Scientist: The target is a glutaredoxin-like protein from Fungi incertae sedis.

Target sequence: MAFRSARHVVTLFTKAGQCSLCDEAKHALLRLRKQVDFELKEVDILERENAEFRRLYQYDIPVIHVNGKPAQKHRVVEEKLYRLLTQS

Starting nanobody: QVQLQESGGGLVQAGGSLRLSCAASRSTDGVDSINWYRQPPGMQRELVATIFSDGGTNYADSVKGRFTISRDRARNTVYLQMNSLKPEDTGVYYCNAFEISEYGPGWSDYWGQGTQVTVSS

A model of the two together, with the target as the first chain:
């Protein structure tokens, strides 16, 4: 189904399988999505097509972008992200 | 902004210990994490340890069980206790304060100038 409906796109840059902070960040984003509508995209920096993101972020993951802009890293701070996604 | 100054580096024999200090110019209660990075000779800077505002910590796999990050809020100082040091721990160690933007996207990184740690075999 093609949606243009979500107001925001949140991208989580991770390393699949061996990143406990990445797992915590994903859980926090899933909790937040119950309160605020956004599209969640996940980018595994170990995939070949993501080599530039691996170069940029391999020592900083998890990294979070909102609408293509760097927003947070290392951990999701839900209060700050909620404010950003709901803006006033 | 916050200014950071590292100290405590030096030359130590393998198996030895060092304690690095990162003194902040003011309270860091408003930052989201304080981090230690290191840059080994000829390599990229890598994250070593993190202490978050809630007191949680995280470590690179290469240092787990040997390094401990801690914070003294009264002195605006974060420490890195490094035990069982190995030659591969040699590098310049940088303190970093990381602050997520309160009302817009983005973050700020504040870096110290670094302190040299050399571990001889």
């Amino acid at each position: 189904m093609a949606f243009r409906s979500a107001r925001h796109v949140v991208t989580l840059f991770t390393k699949a399988g061996q990143c406990s902070l990445c797992d915590e960040a994903k859980h926090a984003l899933l909790r937040l999505r119950k309160q605020v509508d956004f599209e969640l995209k996940e980018v595994d920096i170990l995939e070949r097509e993501n080599a530039e993101f691996r170069r940029l972020y391999q020592y900083d993951i998890p990294v979070i972008h909102v609408n293509g802009k760097p927003a947070q890293k290392h951990r999701v701070v839900e209060e700050k992200l909620y404010r950003l996604l709901t803006q006033s | 902004q916050v200014q950071l100054q590292e100290s405590g580096g030096g030359l130590v024999q393998a198996g030895g210990s060092l304690r690095l200090s990162c003194a902040a110019s003011r309270s860091t209660d408003g930052v989201d994490s304080i981090n230690w990075y290191r840059q080994p000779p000829g390599m990229q800077r890598e994250l070593v340890a993190t202490i978050f505002s809630d007191g949680g910590t995280n470590y690179a796999d290469s240092v787990k069980g040997r390094f401990t990050i801690s914070r003294d809020r009264a002195r605006n100082t974060v420490y890195l206790q490094m035990n069982s040091l190995k030659p591969e721990d040699t590098g310049v160690y940088y303190c970093n304060a990381f602050e997520i933007s309160e009302y817009g996207p983005g973050w700020s990184d504040y870096w110290g100038q670094g302190t040299q740690v050399t571990v001889s075999s």

Colleague: Every structure and outcome here reflects a computed view of the interface, with nothing measured in a lab.

Scientist: Numbering each chain sequentially, the first step is Asn35His in the binder's CDR1. What happens?

Colleague: The modelled interface improves greatly, and this becomes the baseline. Asn35 only grazes the target's His74, whereas His35 rests against it, and the binder's Phe98 now reaches His74 too. The ring probably fills space that the smaller amide leaves open.

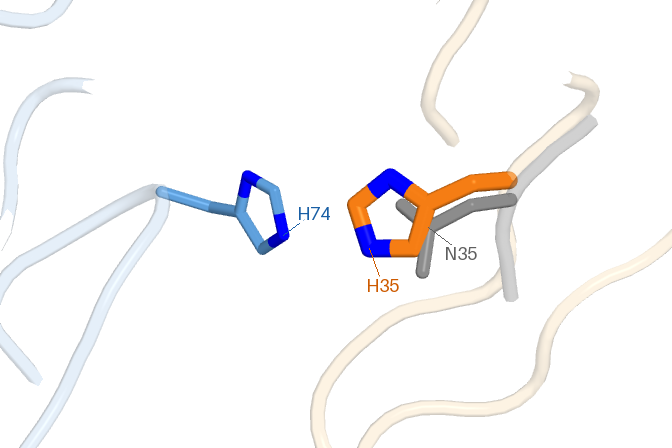
Asn35His beside target His74, with the old side chain gray, the new one orange and the target blue. Each close-up shows one of several predicted models, with close polar atoms joined by dashes; the text counts only contacts that most of the models share.

Scientist: What about Ile100Lys, in CDR3?

Colleague: It is a far poorer predicted binder. Ile100 lies against target Gln72, Val77 and Lys80, with a backbone hydrogen bond to Lys80. The lysine cannot be placed reliably, so any explanation is tentative, but a positive charge may be unwelcome beside Val77 and Lys80.

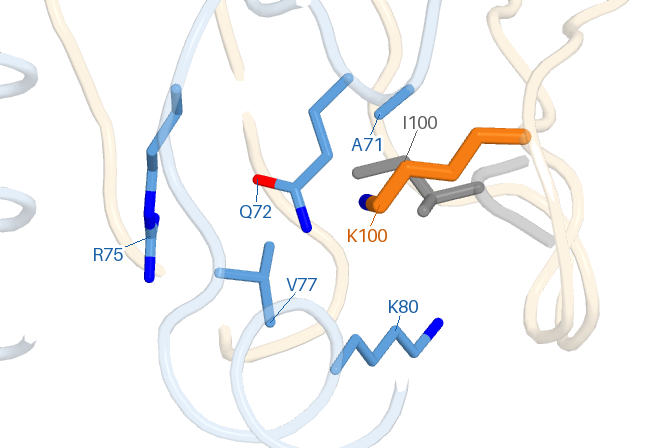
Ile100Lys with target Gln72, Val77 and Lys80.

Scientist: And Phe98Asp, in the same loop?

Colleague: That scores below the baseline. Phe98 sits against target Lys73 and His74, while aspartate forms a salt bridge with the first and a hydrogen bond with the second. Elsewhere, the binder's Tyr37, Gln44 and Ile100 lose contacts with target Asp60, Tyr59 and Val77, respectively. The new polar bonds apparently cannot make up for those losses and the missing ring.

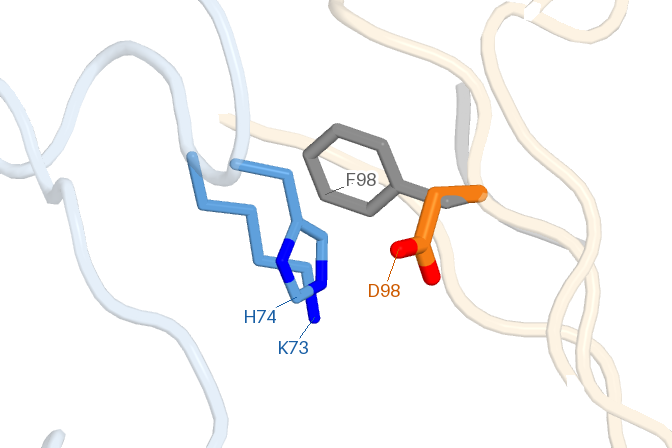
Phe98Asp with target Lys73 and His74.

Scientist: How does Gly106Leu in CDR3 fare?

Colleague: It scores about level, so glycine stays. Gly106 makes a backbone-to-backbone hydrogen bond with target Pro70, while leucine only brushes Pro70 and Ala71. The binder's Glu102 also loses its salt bridge to target Lys80. The contacts don't explain why this costs so little.

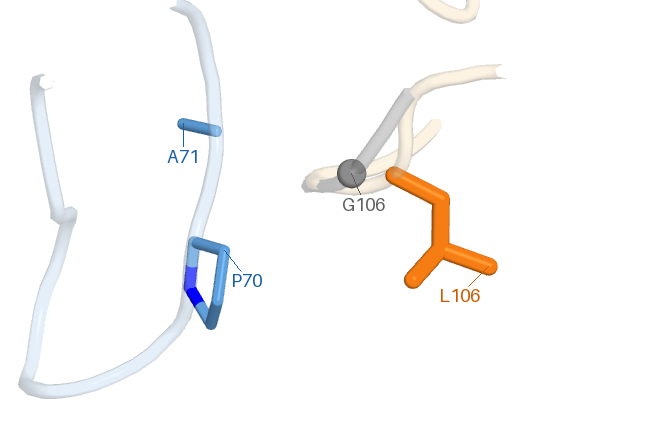
Gly106Leu with target Pro70 and Ala71.

Scientist: And Gly106Gln at that position?

Colleague: Again the prediction hardly moves, and the baseline stands. Glutamine also skims target Pro70 and Ala71 in place of the backbone bond, while the binder's framework Leu47 gains contact with target Tyr59. Position 106 seems to tolerate both side chains without profiting from either.

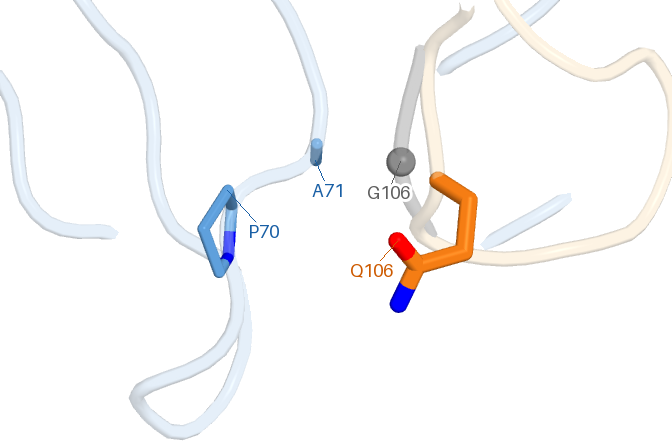
Gly106Gln with target Pro70 and Ala71.

Scientist: What does Asp109Tyr do, further along CDR3?

Colleague: The modelled interface deteriorates. Asp109 forms a salt bridge with target Lys73. Tyrosine leans on that lysine and hydrogen-bonds to target Asp60 and His74, but it is neutral, which suggests the charge pair is worth more than these added contacts.

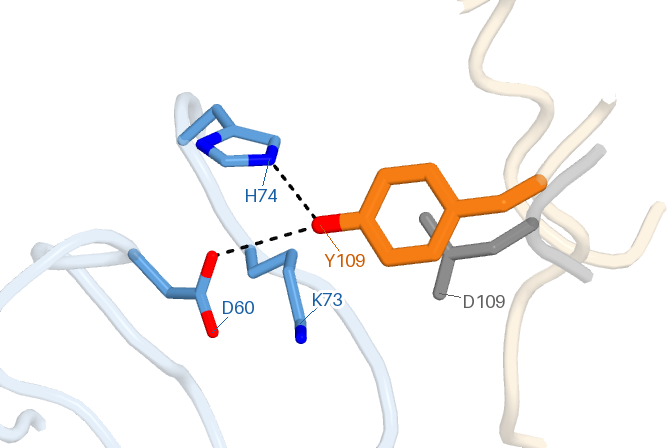
Asp109Tyr with target Asp60, Lys73 and His74.

Scientist: What comes of Trp107Val, also in CDR3?

Colleague: It is expected to be a weaker binder. Tryptophan spreads across target Pro70, Ala71, Gln72 and Lys73, while valine reaches only Ala71. The binder's His35, Leu47 and Phe98 gain contacts, but these seemingly cannot replace a broad ring lying along the target's strand.

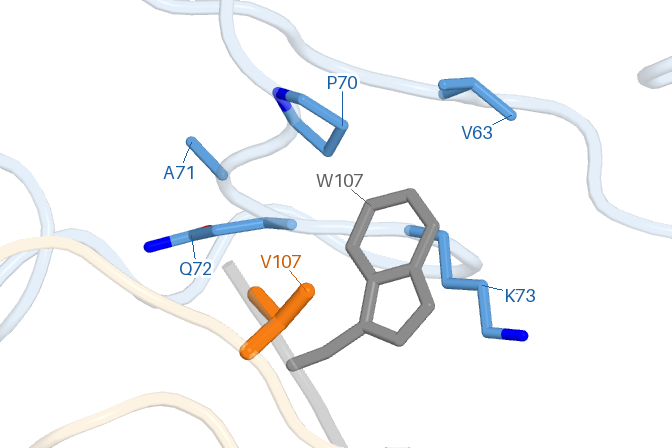
Trp107Val with target Val63 and Pro70 through Lys73.

Scientist: Over in CDR2, how about Asp54Trp?

Colleague: That scores far below the baseline. Asp54 forms a salt bridge with target Arg75, which tryptophan scarcely contacts. Losing the charge pair is the likely cause, though the added bulk may contribute.

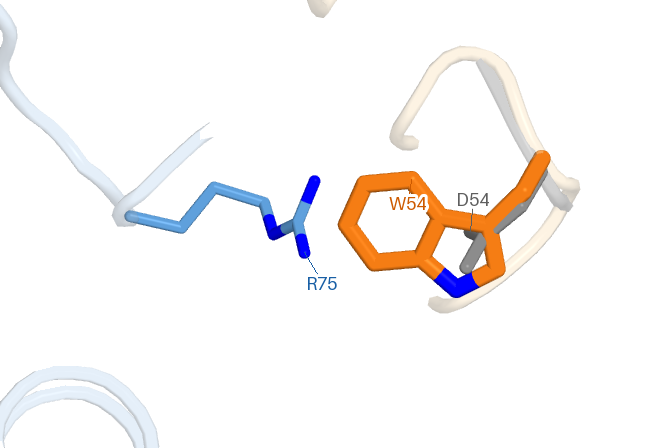
Asp54Trp with target Arg75.

Scientist: Back in CDR3, what happens with Ile100Tyr?

Colleague: This is expected to be a much weaker binder. Isoleucine's fit against target Gln72, Val77 and Lys80 gives way to an uncertain placement, leaving no new contacts to interpret. Since tyrosine and lysine both fare badly, charge cannot be the whole story, and the site may need a compact hydrophobic shape.

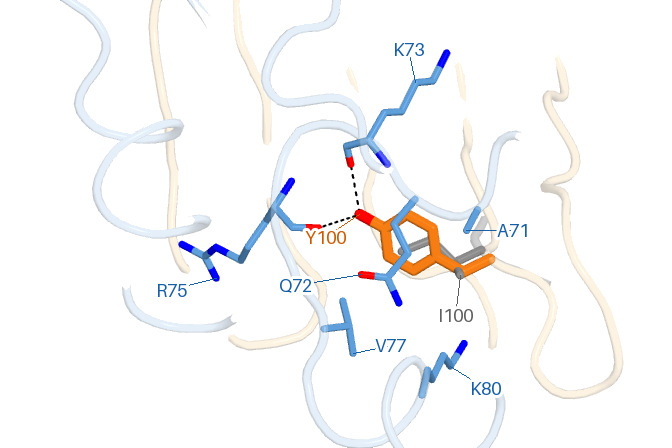
Ile100Tyr with target Gln72, Val77 and Lys80.

Scientist: And Phe52Tyr, in CDR2?

Colleague: It is a poorer predicted binder. Phe52 nestles against target Leu21, His74 and Arg75, and tyrosine keeps only Arg75. Its hydroxyl may be hard to accommodate in this partly nonpolar spot, shifting the ring.

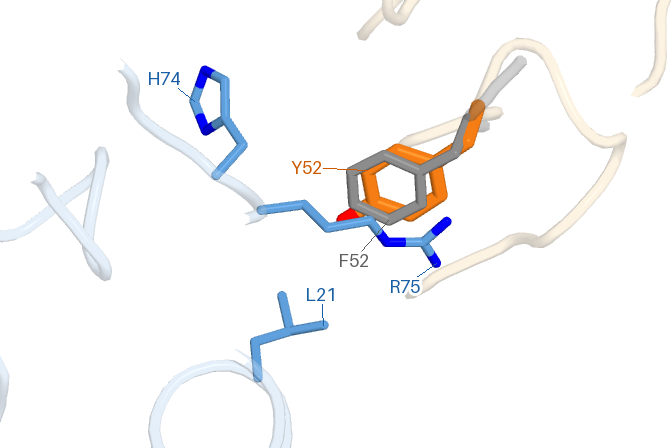
Phe52Tyr with target Leu21, His74 and Arg75.

Scientist: What does His35Arg do in CDR1?

Colleague: The modelled interface deteriorates sharply, so His35 stays. Arginine still lies against target His74 and adds a hydrogen bond to it, but brings a positive charge close to target Lys73. The binder's Phe98 also loses its His74 contact. Repulsion and disturbed packing plausibly outweigh the new bond.

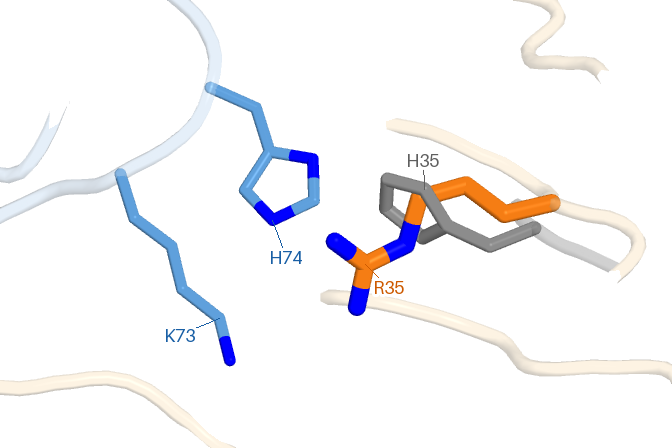
His35Arg with target Lys73 and His74.

Scientist: How does Gly56Arg in CDR2 turn out?

Colleague: It is a better predicted binder, and Arg56 joins His35 in the baseline. Glycine hardly meets target Arg75, whereas arginine lies alongside it and forms a salt bridge with Glu24 on a target helix. Like charges come close here too, but the acidic partner probably compensates.

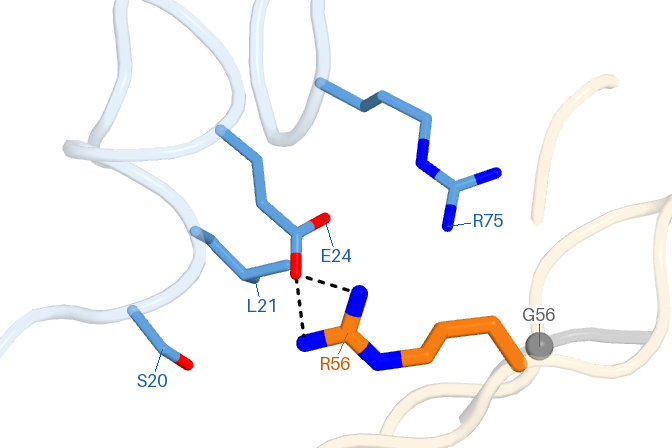
Gly56Arg with target Ser20, Leu21, Glu24 and Arg75.

Scientist: What about Pro105Gln, in CDR3?

Colleague: This step scores above the baseline and is carried forward. Glutamine keeps proline's packing against target Ala71 and Leu84 and adds hydrogen bonds to the backbone of target Val66, Lys69 and Pro70. Those bonds may help, as may freeing the loop from proline's rigid ring.

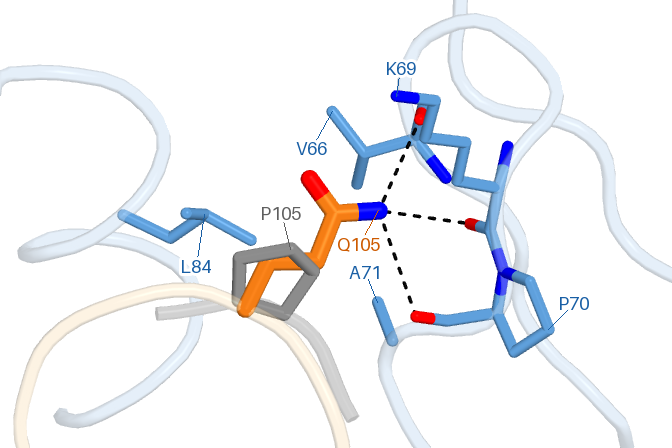
Pro105Gln with target Val66, Lys69, Pro70, Ala71 and Leu84.

Scientist: And Gln105Ile, at the same spot?

Colleague: The modelled interface is about as good, and Gln105 is retained. Isoleucine gives up the hydrogen bonds but sits against target Lys69, Pro70, Ala71 and Leu84. So those bonds look dispensable: either wider packing replaces them, or much of the earlier gain comes from removing proline.

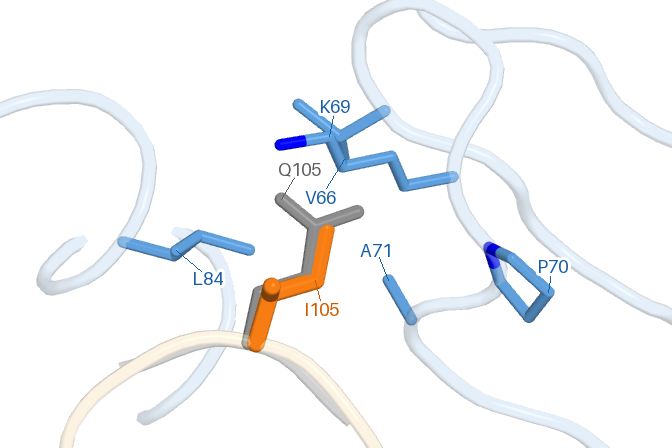
Gln105Ile with target Val66, Lys69, Pro70, Ala71 and Leu84.

Scientist: What does Phe52Tyr do now that the binder carries Arg56 and Gln105?

Colleague: It scores far below this baseline. Once more the ring loses target Leu21 and His74 and keeps Arg75, while the binder's Gln105 gains packing with target Lys69. The repeat supports a preference for phenylalanine, though the contacts don't account for the steeper drop.

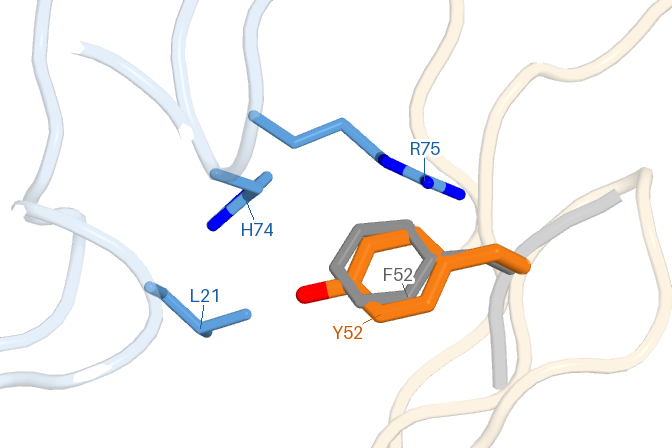
Phe52Tyr in this background, with target Leu21, His74 and Arg75.

Scientist: And Glu102Asp, in CDR3?

Colleague: Predicted binding is essentially unchanged, so Glu102 stays. Aspartate keeps the salt bridges to target Lys80 and Arg83 but loses a backbone hydrogen bond to Arg83. Side-chain length appears to matter little while the charge is preserved.

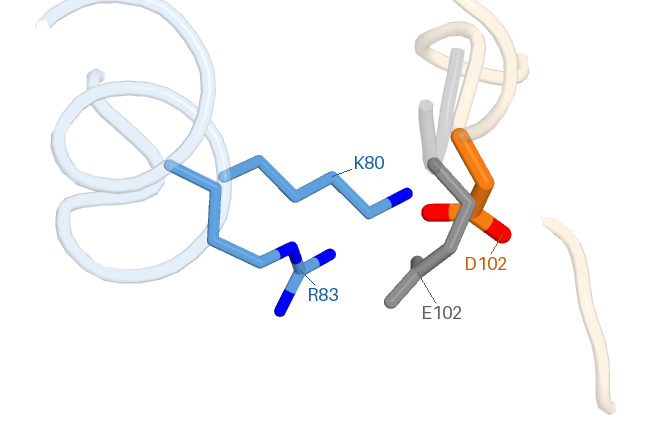
Glu102Asp with target Lys80 and Arg83.

Scientist: Which design comes out best overall?

Colleague: The one with the substitutions Asn35His, Gly56Arg and Pro105Gln. It is expected to be a much stronger binder than the starting nanobody, and its interface is predicted with confidence.

Final sequence: QVQLQESGGGLVQAGGSLRLSCAASRSTDGVDSIHWYRQPPGMQRELVATIFSDGRTNYADSVKGRFTISRDRARNTVYLQMNSLKPEDTGVYYCNAFEISEYGQGWSDYWGQGTQVTVSS

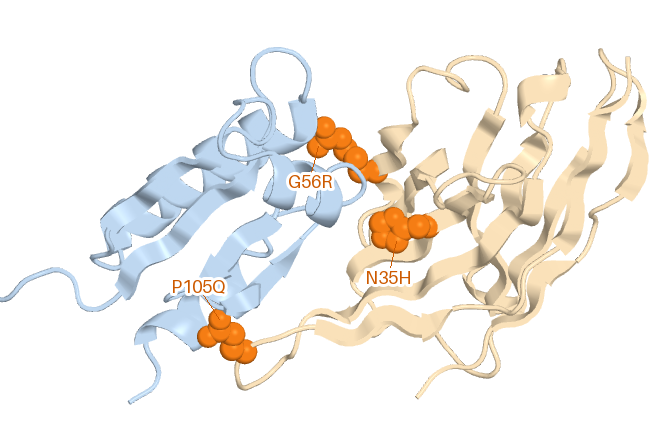
The whole final complex, with the target pale blue, the binder pale orange and side chains that differ from the start as orange spheres.

Scientist: So what does this target want from a binder?

Colleague: The predictions favor acidic residues facing its basic ones: binder Asp54 at target Arg75, Asp109 at Lys73, and either glutamate or aspartate at 102 for Lys80 and Arg83. They also favor close packing, with binder His35 against target His74, Phe52 against Leu21, His74 and Arg75, Phe98 over Lys73 and His74, Ile100 beside Val77, and Trp107 along the strand from Pro70 to Lys73. Arginine suits binder position 56, where it reaches target Glu24. Position 105 takes glutamine or isoleucine, and 106 tolerates leucine or glutamine in place of glycine.

They disfavor arginine at binder position 35, lysine or tyrosine at 100, a hydroxyl on Phe52, and shrinking Trp107 to valine. They also argue against swapping the roles of rings and acids: aspartate at 98 and the aromatics tried at 54 and 109 all give poorer predicted binders, even where new bonds appear.